# A minibinder at the surface of TsaE

The target is TsaE from Membranihabitans, the type 1 ATPase subunit of the tRNA (adenosine(37)-N6)-threonylcarbamoyltransferase complex.

Target sequence: MEWDLDHESEITNILPALMPYINSAKIVLLQGEMGSGKTTFVRYFNDFIQAETATSPTFSIVNEYSYPQGRFYHFDLYRLNSAEELDEIGFEEYLDSNNFCLIEWPELGKDFYPESAILLEFIKTTATTRKLVLNTLQ

Starting binder, 69 residues: QSLRDRLFSEESRQSFVRALEEELKDIGSMSKEEKYRILRRAFSYSDEVAEEMMEKYPELREVYEEKNR

Modelled complex:
Amino acid sequence: MEWDLDHESEITNILPALMPYINSAKIVLLQGEMGSGKTTFVRYFNDFIQAETATSPTFSIVNEYSYPQGRFYHFDLYRLNSAEELDEIGFEEYLDSNNFCLIEWPELGKDFYPESAILLEFIKTTATTRKLVLNTLQ
Amino acid sequence: QSLRDRLFSEESRQSFVRALEEELKDIGSMSKEEKYRILRRAFSYSDEVAEEMMEKYPELREVYEEKNR
Repeated sequence: MEWDLDHESEITNILPALMPYINSAKIVLLQGEMGSGKTTFVRYFNDFIQAETATSPTFSIVNEYSYPQGRFYHFDLYRLNSAEELDEIGFEEYLDSNNFCLIEWPELGKDFYPESAILLEFIKTTATTRKLVLNTLQ
Repeated sequence: QSLRDRLFSEESRQSFVRALEEELKDIGSMSKEEKYRILRRAFSYSDEVAEEMMEKYPELREVYEEKNR
């Protein structure tokens, strides 16, 4: 499935179509260049599920949010200093928690993901427009 | 196609390298610790990306050699 985005606010319009897949997978891999809209997508997702702002994080690469039905974890793996850091923070426990995990730069956690994870690709098409591509891993 | 193959495309590698290059645009004003932190990030992706960055940025090779003496 693909969406062309002329403006970031259009993410609100596509989230209802994405939510069945996100609810089923729980683990959403956000792949794309710096500035391609990954972090912006997380902000719109957060607003969509009515999550509360993250508390002070114990680890710099993960932010936790609470919402009425559970928890949501946002990872930015770009900031990893080593692969060992994922074991130190208990990354596998987050992935096994059955809570939403939205993961930027997922390439850096390649050994952890189940085949049920979904991949959301963010493509810059112009300086201000984007394409969003949903890929399942099954 | 496996998850690994889909995640580790040439496009993915180039996107990661460009992110590192953006951080390194001001390398001349960086501390040794800042440079080493960026180099370790490159290694987290792959040895090949780390070697590419050290070839492009001699200052990164210098801090690598100092830390690994």

Nothing here rests on a binding experiment; every structure and every outcome is a prediction.

The binder's first helix lies on a largely hydrophobic patch formed by target L29, P106, Y113 and L137. Its second helix runs past target E33, E107 and W105 to Y78, and its third meets the target loop from L77 to N81. Each design below is built on the best one so far, the reference, and compared with it.

## The strand edge and the Y78 loop

If we introduce R6L+S44G into the starting binder, predicted binding holds steady. Binder R6, in helix 1, lies against target N135 and L137 and hydrogen-bonds to the backbone of T136, whereas leucine only grazes that edge. Position 44, in helix 3, makes little contact as either serine or glycine. Neither original side chain seems essential, and the starting binder remains the reference.

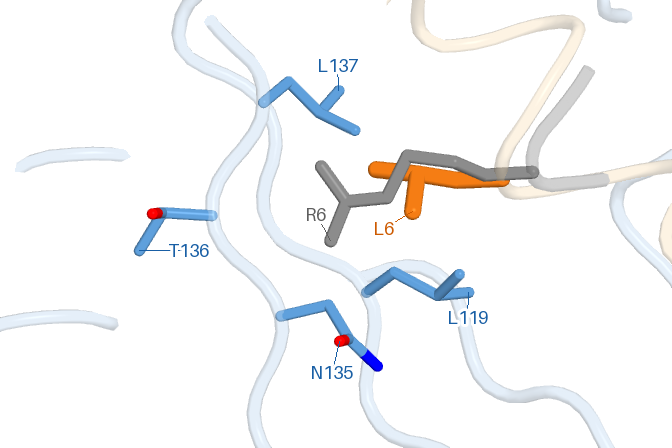
R6L beside target L119, N135, T136 and L137, with the old side chain in gray, the new one in orange and target residues in blue. Each close-up shows one of several predicted models, with close polar atoms joined by dashes; the text follows the consensus of the predictions, so the two can differ.

One would expect F16I+Y45R to bind more tightly than the reference. Binder Y45 rests on target E107 and L108; arginine keeps the L108 contact and hydrogen-bonds to the backbone of target L77, Y78 and L80. A guanidinium group suits a loop with exposed carbonyls, since it can donate to several at once. In helix 2, the smaller I16 stays on target W105, leaves Y78 and L108, and picks up E107. The arginine is the likelier source of the gain, though this design cannot separate the two. Both replacements are carried forward.

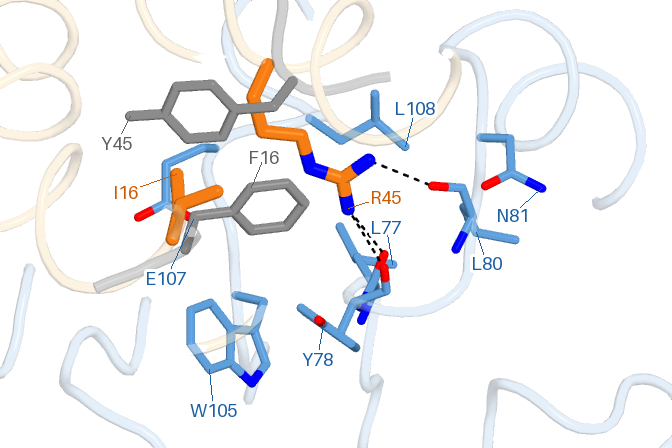
F16I and Y45R among target L77, Y78, L80, W105, E107 and L108.

In the E23D+R40K design, the modelled interaction is strengthened. At the end of helix 2, D23 does what glutamate does, touching and hydrogen-bonding to target Y78 and pairing with R79. Binder K40 makes less contact with target N81 than arginine, while the backbone of binder L20 gains a hydrogen bond to target Y78. Perhaps the shorter acid lets the helix settle against the tyrosine, but the contacts explain little. This becomes the reference.

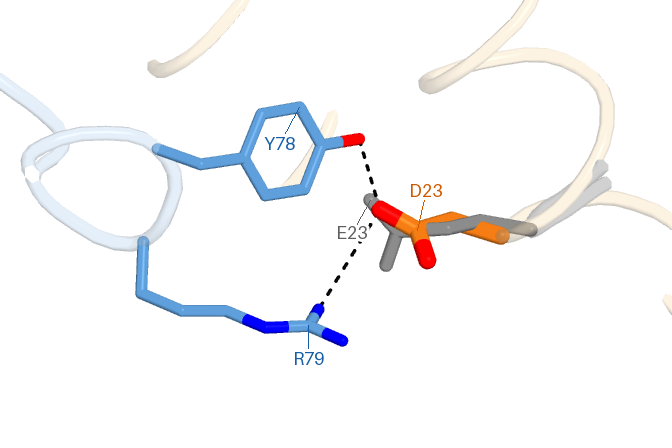
E23D next to target Y78 and R79.

## The acidic patch at E33 and E107

Between the reference and S12D+R18Y, the better predicted binder is the reference, by a wide margin. Binder S12, early in helix 2, hydrogen-bonds to target Q31 and E107. Aspartate loses those bonds and puts a negative charge beside E107, while tyrosine at 18 trades a salt bridge with target E33 for simple contact. Binder L3, I16 and R45 also lose some packing. Either replacement could be costly on so acidic a surface, and neither is kept.

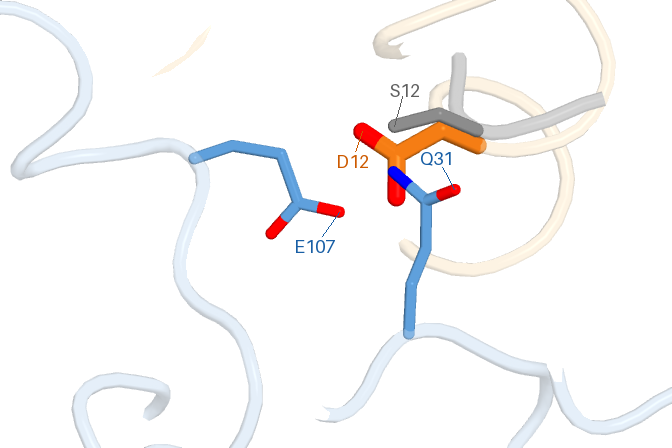
S12D with target Q31 and E107.

S15D+R37S+K56R is predicted to behave as a weaker binder. Binder S15 sits against target E33 and W105. Aspartate contacts target G32 and E33 and bonds to the E33 backbone, but brings two carboxylates together. In helix 3, S37 gains a hydrogen bond to target N81, which arginine only brushes; position 56, in helix 4, has no lasting contact either way. Repulsion at 15 or the lost positive charge at 37 may outweigh the new bonds. The reference stands.

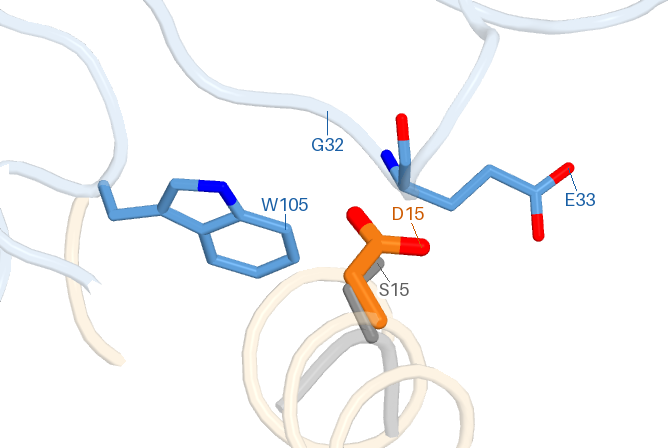
S15D with target G32, E33 and W105.

## The charged rim and the exposed strands

Applied to the reference, R4Y+R6L is computed to be neutral for binding. Binder R4 gives up a salt bridge with target D111, and the tyrosine leans on target K110 instead. Leucine at 6 rests on target N135, which the reference arginine only skims. Exposed salt bridges compete with water and are often worth little, which may be the case here. Neither replacement is retained.

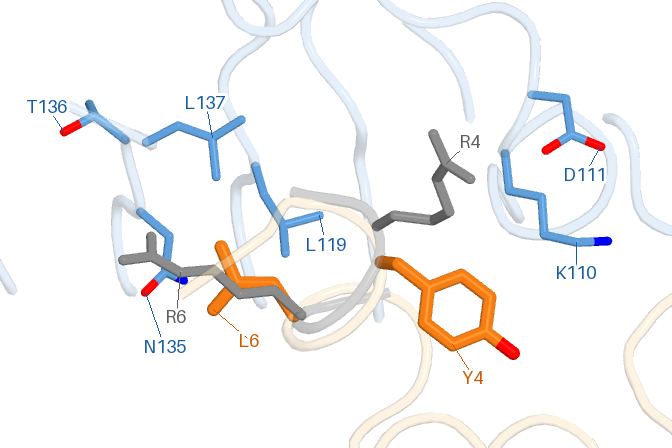
R4Y and R6L with target K110, D111, L119 and N135 to L137.

With E11R+S44G+E48S, what we see in the prediction is tighter binding. Binder E11, in helix 2, has no stable partner, but arginine reaches the target's strand to form a salt bridge with E121 and lie across I123. Position 44 stays marginal and position 48, in helix 4, stays off the interface. The gain comes despite losing the salt bridge from binder D23 to target R79 and a hydrogen bond from binder R41 to target N81. R11 is the natural explanation, although removing negative charge at 48 could contribute. All three replacements enter the reference.

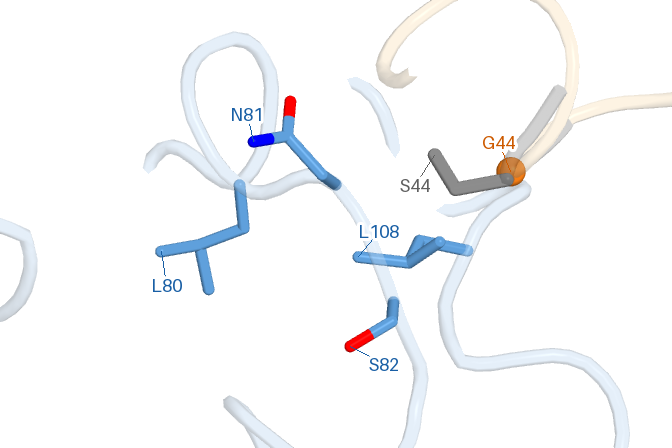
S44G near target L80, N81, S82 and L108.

## The G32–E33 loop

R4Y+S15D would be expected to bind more weakly than this new reference. Binder Y4 keeps contact with target K110 but cannot replace the salt bridge to D111. Where serine simply touches target E33, D15 again bonds to its backbone and approaches its charge. R4Y is tolerated alongside R6L, which casts suspicion on the aspartate or on the combination. Both are left behind.

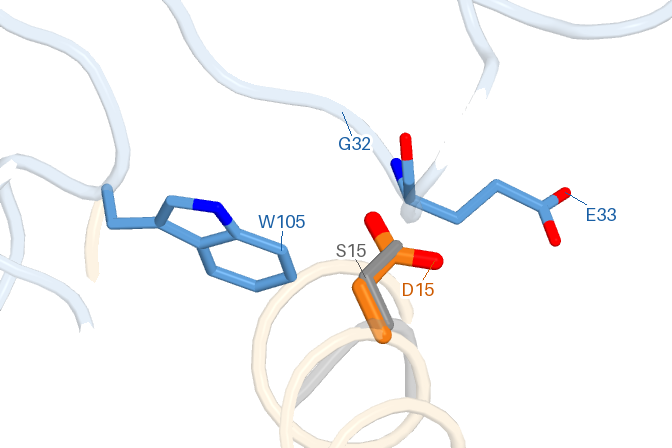
S15D against target G32 and E33, with W105 alongside.

In the D5E+S15D design, the predicted interaction is preserved. Position 5, in helix 1, makes no persistent contact as either acid. D15 shows the same backbone bond and charge conflict at target E33, and binder R4 and R6 lose some contact. So aspartate at 15 does not always carry a net cost. Its bond and its repulsion may roughly balance, though the contacts do not show why this pairing fares differently. The reference is unchanged.

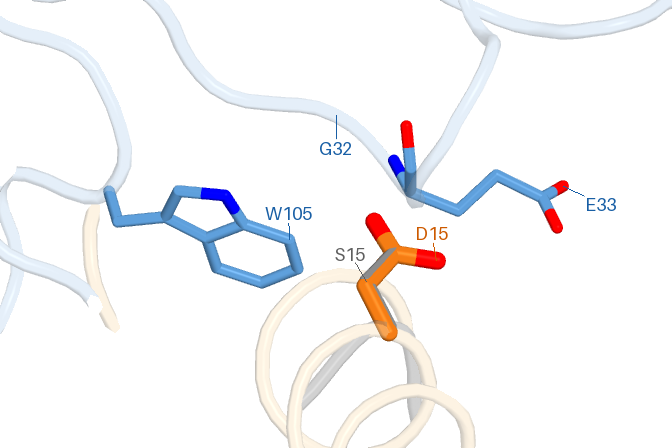
The S15D replacement beside target G32, E33 and W105.

## The backbone from L77 to L80

Of the reference and R41E+R45Y, the reference is predicted to be far the better binder. Its R41 lies on target Y78 and bonds to that residue's backbone, while its R45 holds the backbone of target L77, Y78 and L80. The variant cannot be placed reliably, so its contacts are unknown. Glutamate cannot donate to carbonyls and tyrosine offers only a hydroxyl, so the grip on this loop is presumably lost. Both arginines stay.

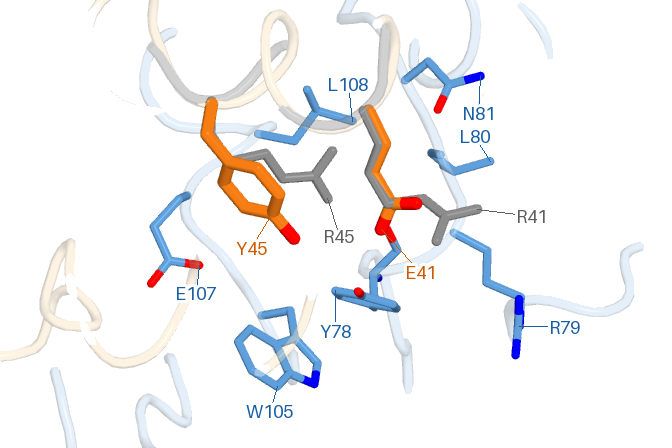
R41E and R45Y, with the variant laid onto the reference pose, near target Y78 to N81, W105, E107 and L108.

S15D+R45Y is modelled as a severely compromised binder. Here we can see what Y45 does: it touches target E107 and abandons both the loop backbone and L108. D15 takes its usual place at target E33, and binder R6 loses its bond to target T136. Since the other S15D designs cost less or nothing, the size of this drop points toward the loss of R45. The reference is kept.

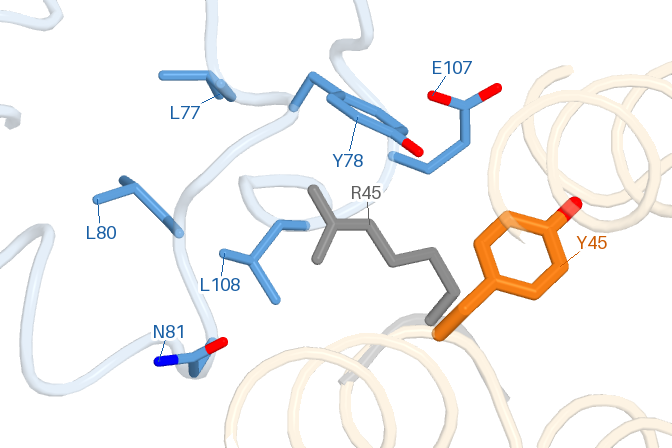
R45Y with target L77, Y78, L80, N81, E107 and L108.

## The hydrophobic patch and its borders

Applied to the reference, L3F+S15A leaves predicted binding about the same. Binder L3 contacts target L29, Y113 and L137; phenylalanine leaves Y113 and extends to A117, I118 and L119. Alanine at 15 meets target E33 much as serine does. Apparently there is room for a larger hydrophobe at 3 and little need for a hydroxyl at 15, but the wider contact brings no net gain, and neither is adopted.

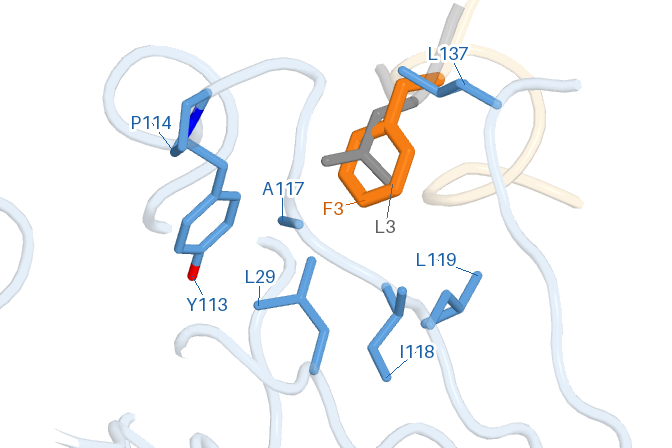
L3F among target L29, Y113, A117, I118, L119 and L137.

If we introduce L7Y+K40N, predicted binding becomes much looser. Binder L7, at the end of helix 1, nestles among target L29, P106, K110 and Y113. Tyrosine keeps the main-chain bond to target Q31 but lies on L119 and N135 instead, as though too large for the pocket. Binder L3 also loses target L29, and binder R11 loses target I123. N40 contacts target N81 as lysine does, making position 7 the likelier cause. The design is set aside.

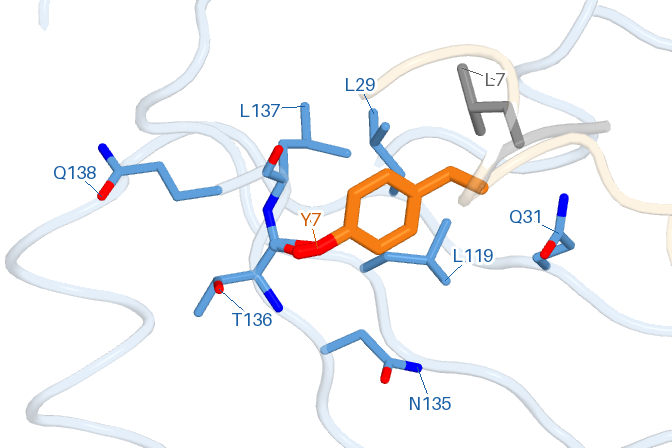
L7Y with target L29, Q31, L119 and N135 to Q138.

One would expect L7T+R45P to bind far more weakly than the reference. No dependable arrangement of the complex emerges, so we can reason only from what is removed. Threonine is shorter and more polar than the leucine that sits by target L29 and Y113. Proline cannot make arginine's bonds to the target loop and may distort helix 3. Either could account for the loss, and neither is kept.

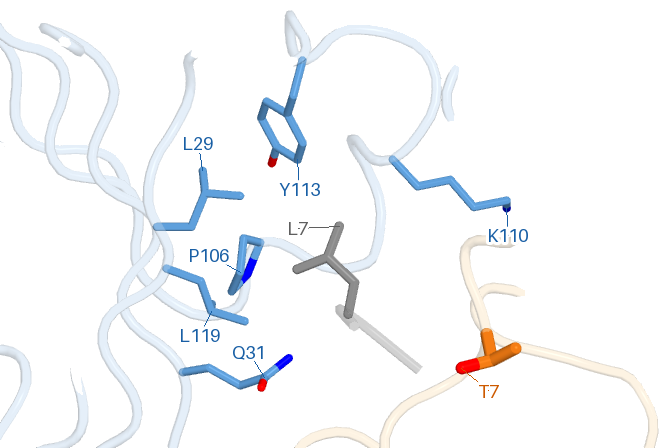
L7T, with the variant laid onto the reference pose, among target L29, Q31, P106, K110, Y113 and L119.

In the F8I+K40A design, the computed interaction is greatly weakened. Binder F8, in the loop between the first two helices, lies against target E107 and K110; isoleucine finds no lasting contact. The binder shifts, so that A40 leaves target N81 and glances off F59 and I61, while binder R4 loses target K110 and D111 and binder R6 loses its bond to target T136. The aromatic ring may help set the binder's orientation, though an effect of K40A cannot be excluded. The reference stands.

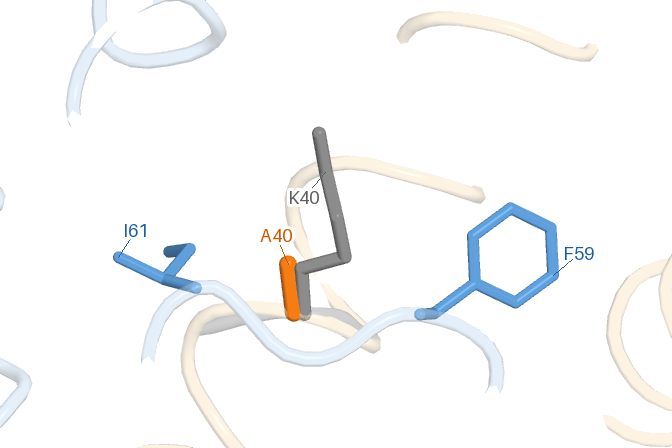
K40A near target F59 and I61, with the reference binder laid onto the new pose.

Between the reference and L3V+R41E, the prediction strongly prefers the reference. The variant has no trustworthy bound position. Valine may be too short to span target L29, Y113 and L137, and glutamate replaces the arginine that holds target Y78. Both designs containing R41E fail to settle on the target, which implicates that replacement without isolating it. Neither change is carried forward.

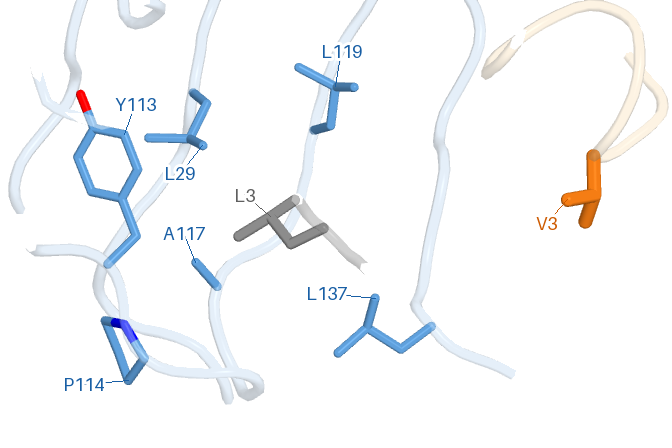
L3V, with the variant laid onto the reference pose, among target L29, Y113, A117, L119 and L137.

## The whole interface

The best design overall is E11R+F16I+E23D+R40K+S44G+Y45R+E48S. It is predicted to bind far better than the starting binder, and its interface is modelled with confidence.

Final sequence: QSLRDRLFSERSRQSIVRALEEDLKDIGSMSKEEKYRILKRAFGRSDSVAEEMMEKYPELREVYEEKNR

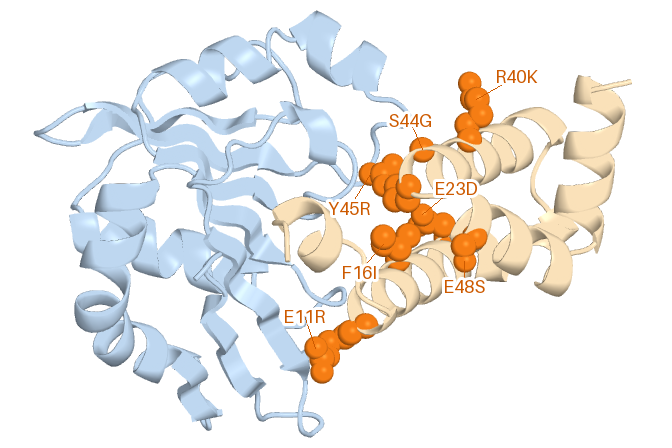
The final complex, with the target in pale blue, the binder in pale orange and the side chains that differ from the start as orange spheres.

Because the replacements come in groups, the role of each position is an inference. At one end of the site, the predictions favor hydrophobic side chains that fit: leucine at binder position 7, leucine or phenylalanine at 3, and phenylalanine at 8. At the other, they favor arginines at 41 and 45, donating hydrogen bonds to the backbone of the target's Y78 loop. In between, the preferred helix 2 places I16 and A19 on target W105 and D23 on target Y78. It answers the target's acids with donors and positive charges: binder R11 for target E121, S12 for E107, and R18 for E33.

Binder positions 4, 6 and 44 look tolerant, and 15 is safest as serine or alanine, since aspartate there appears only in designs that are neutral or worse. The predictions favor avoiding acids at 12 and 41, tyrosine or threonine at 7, and the loss of arginine at 45, and, less certainly, smaller side chains at 3 and 8.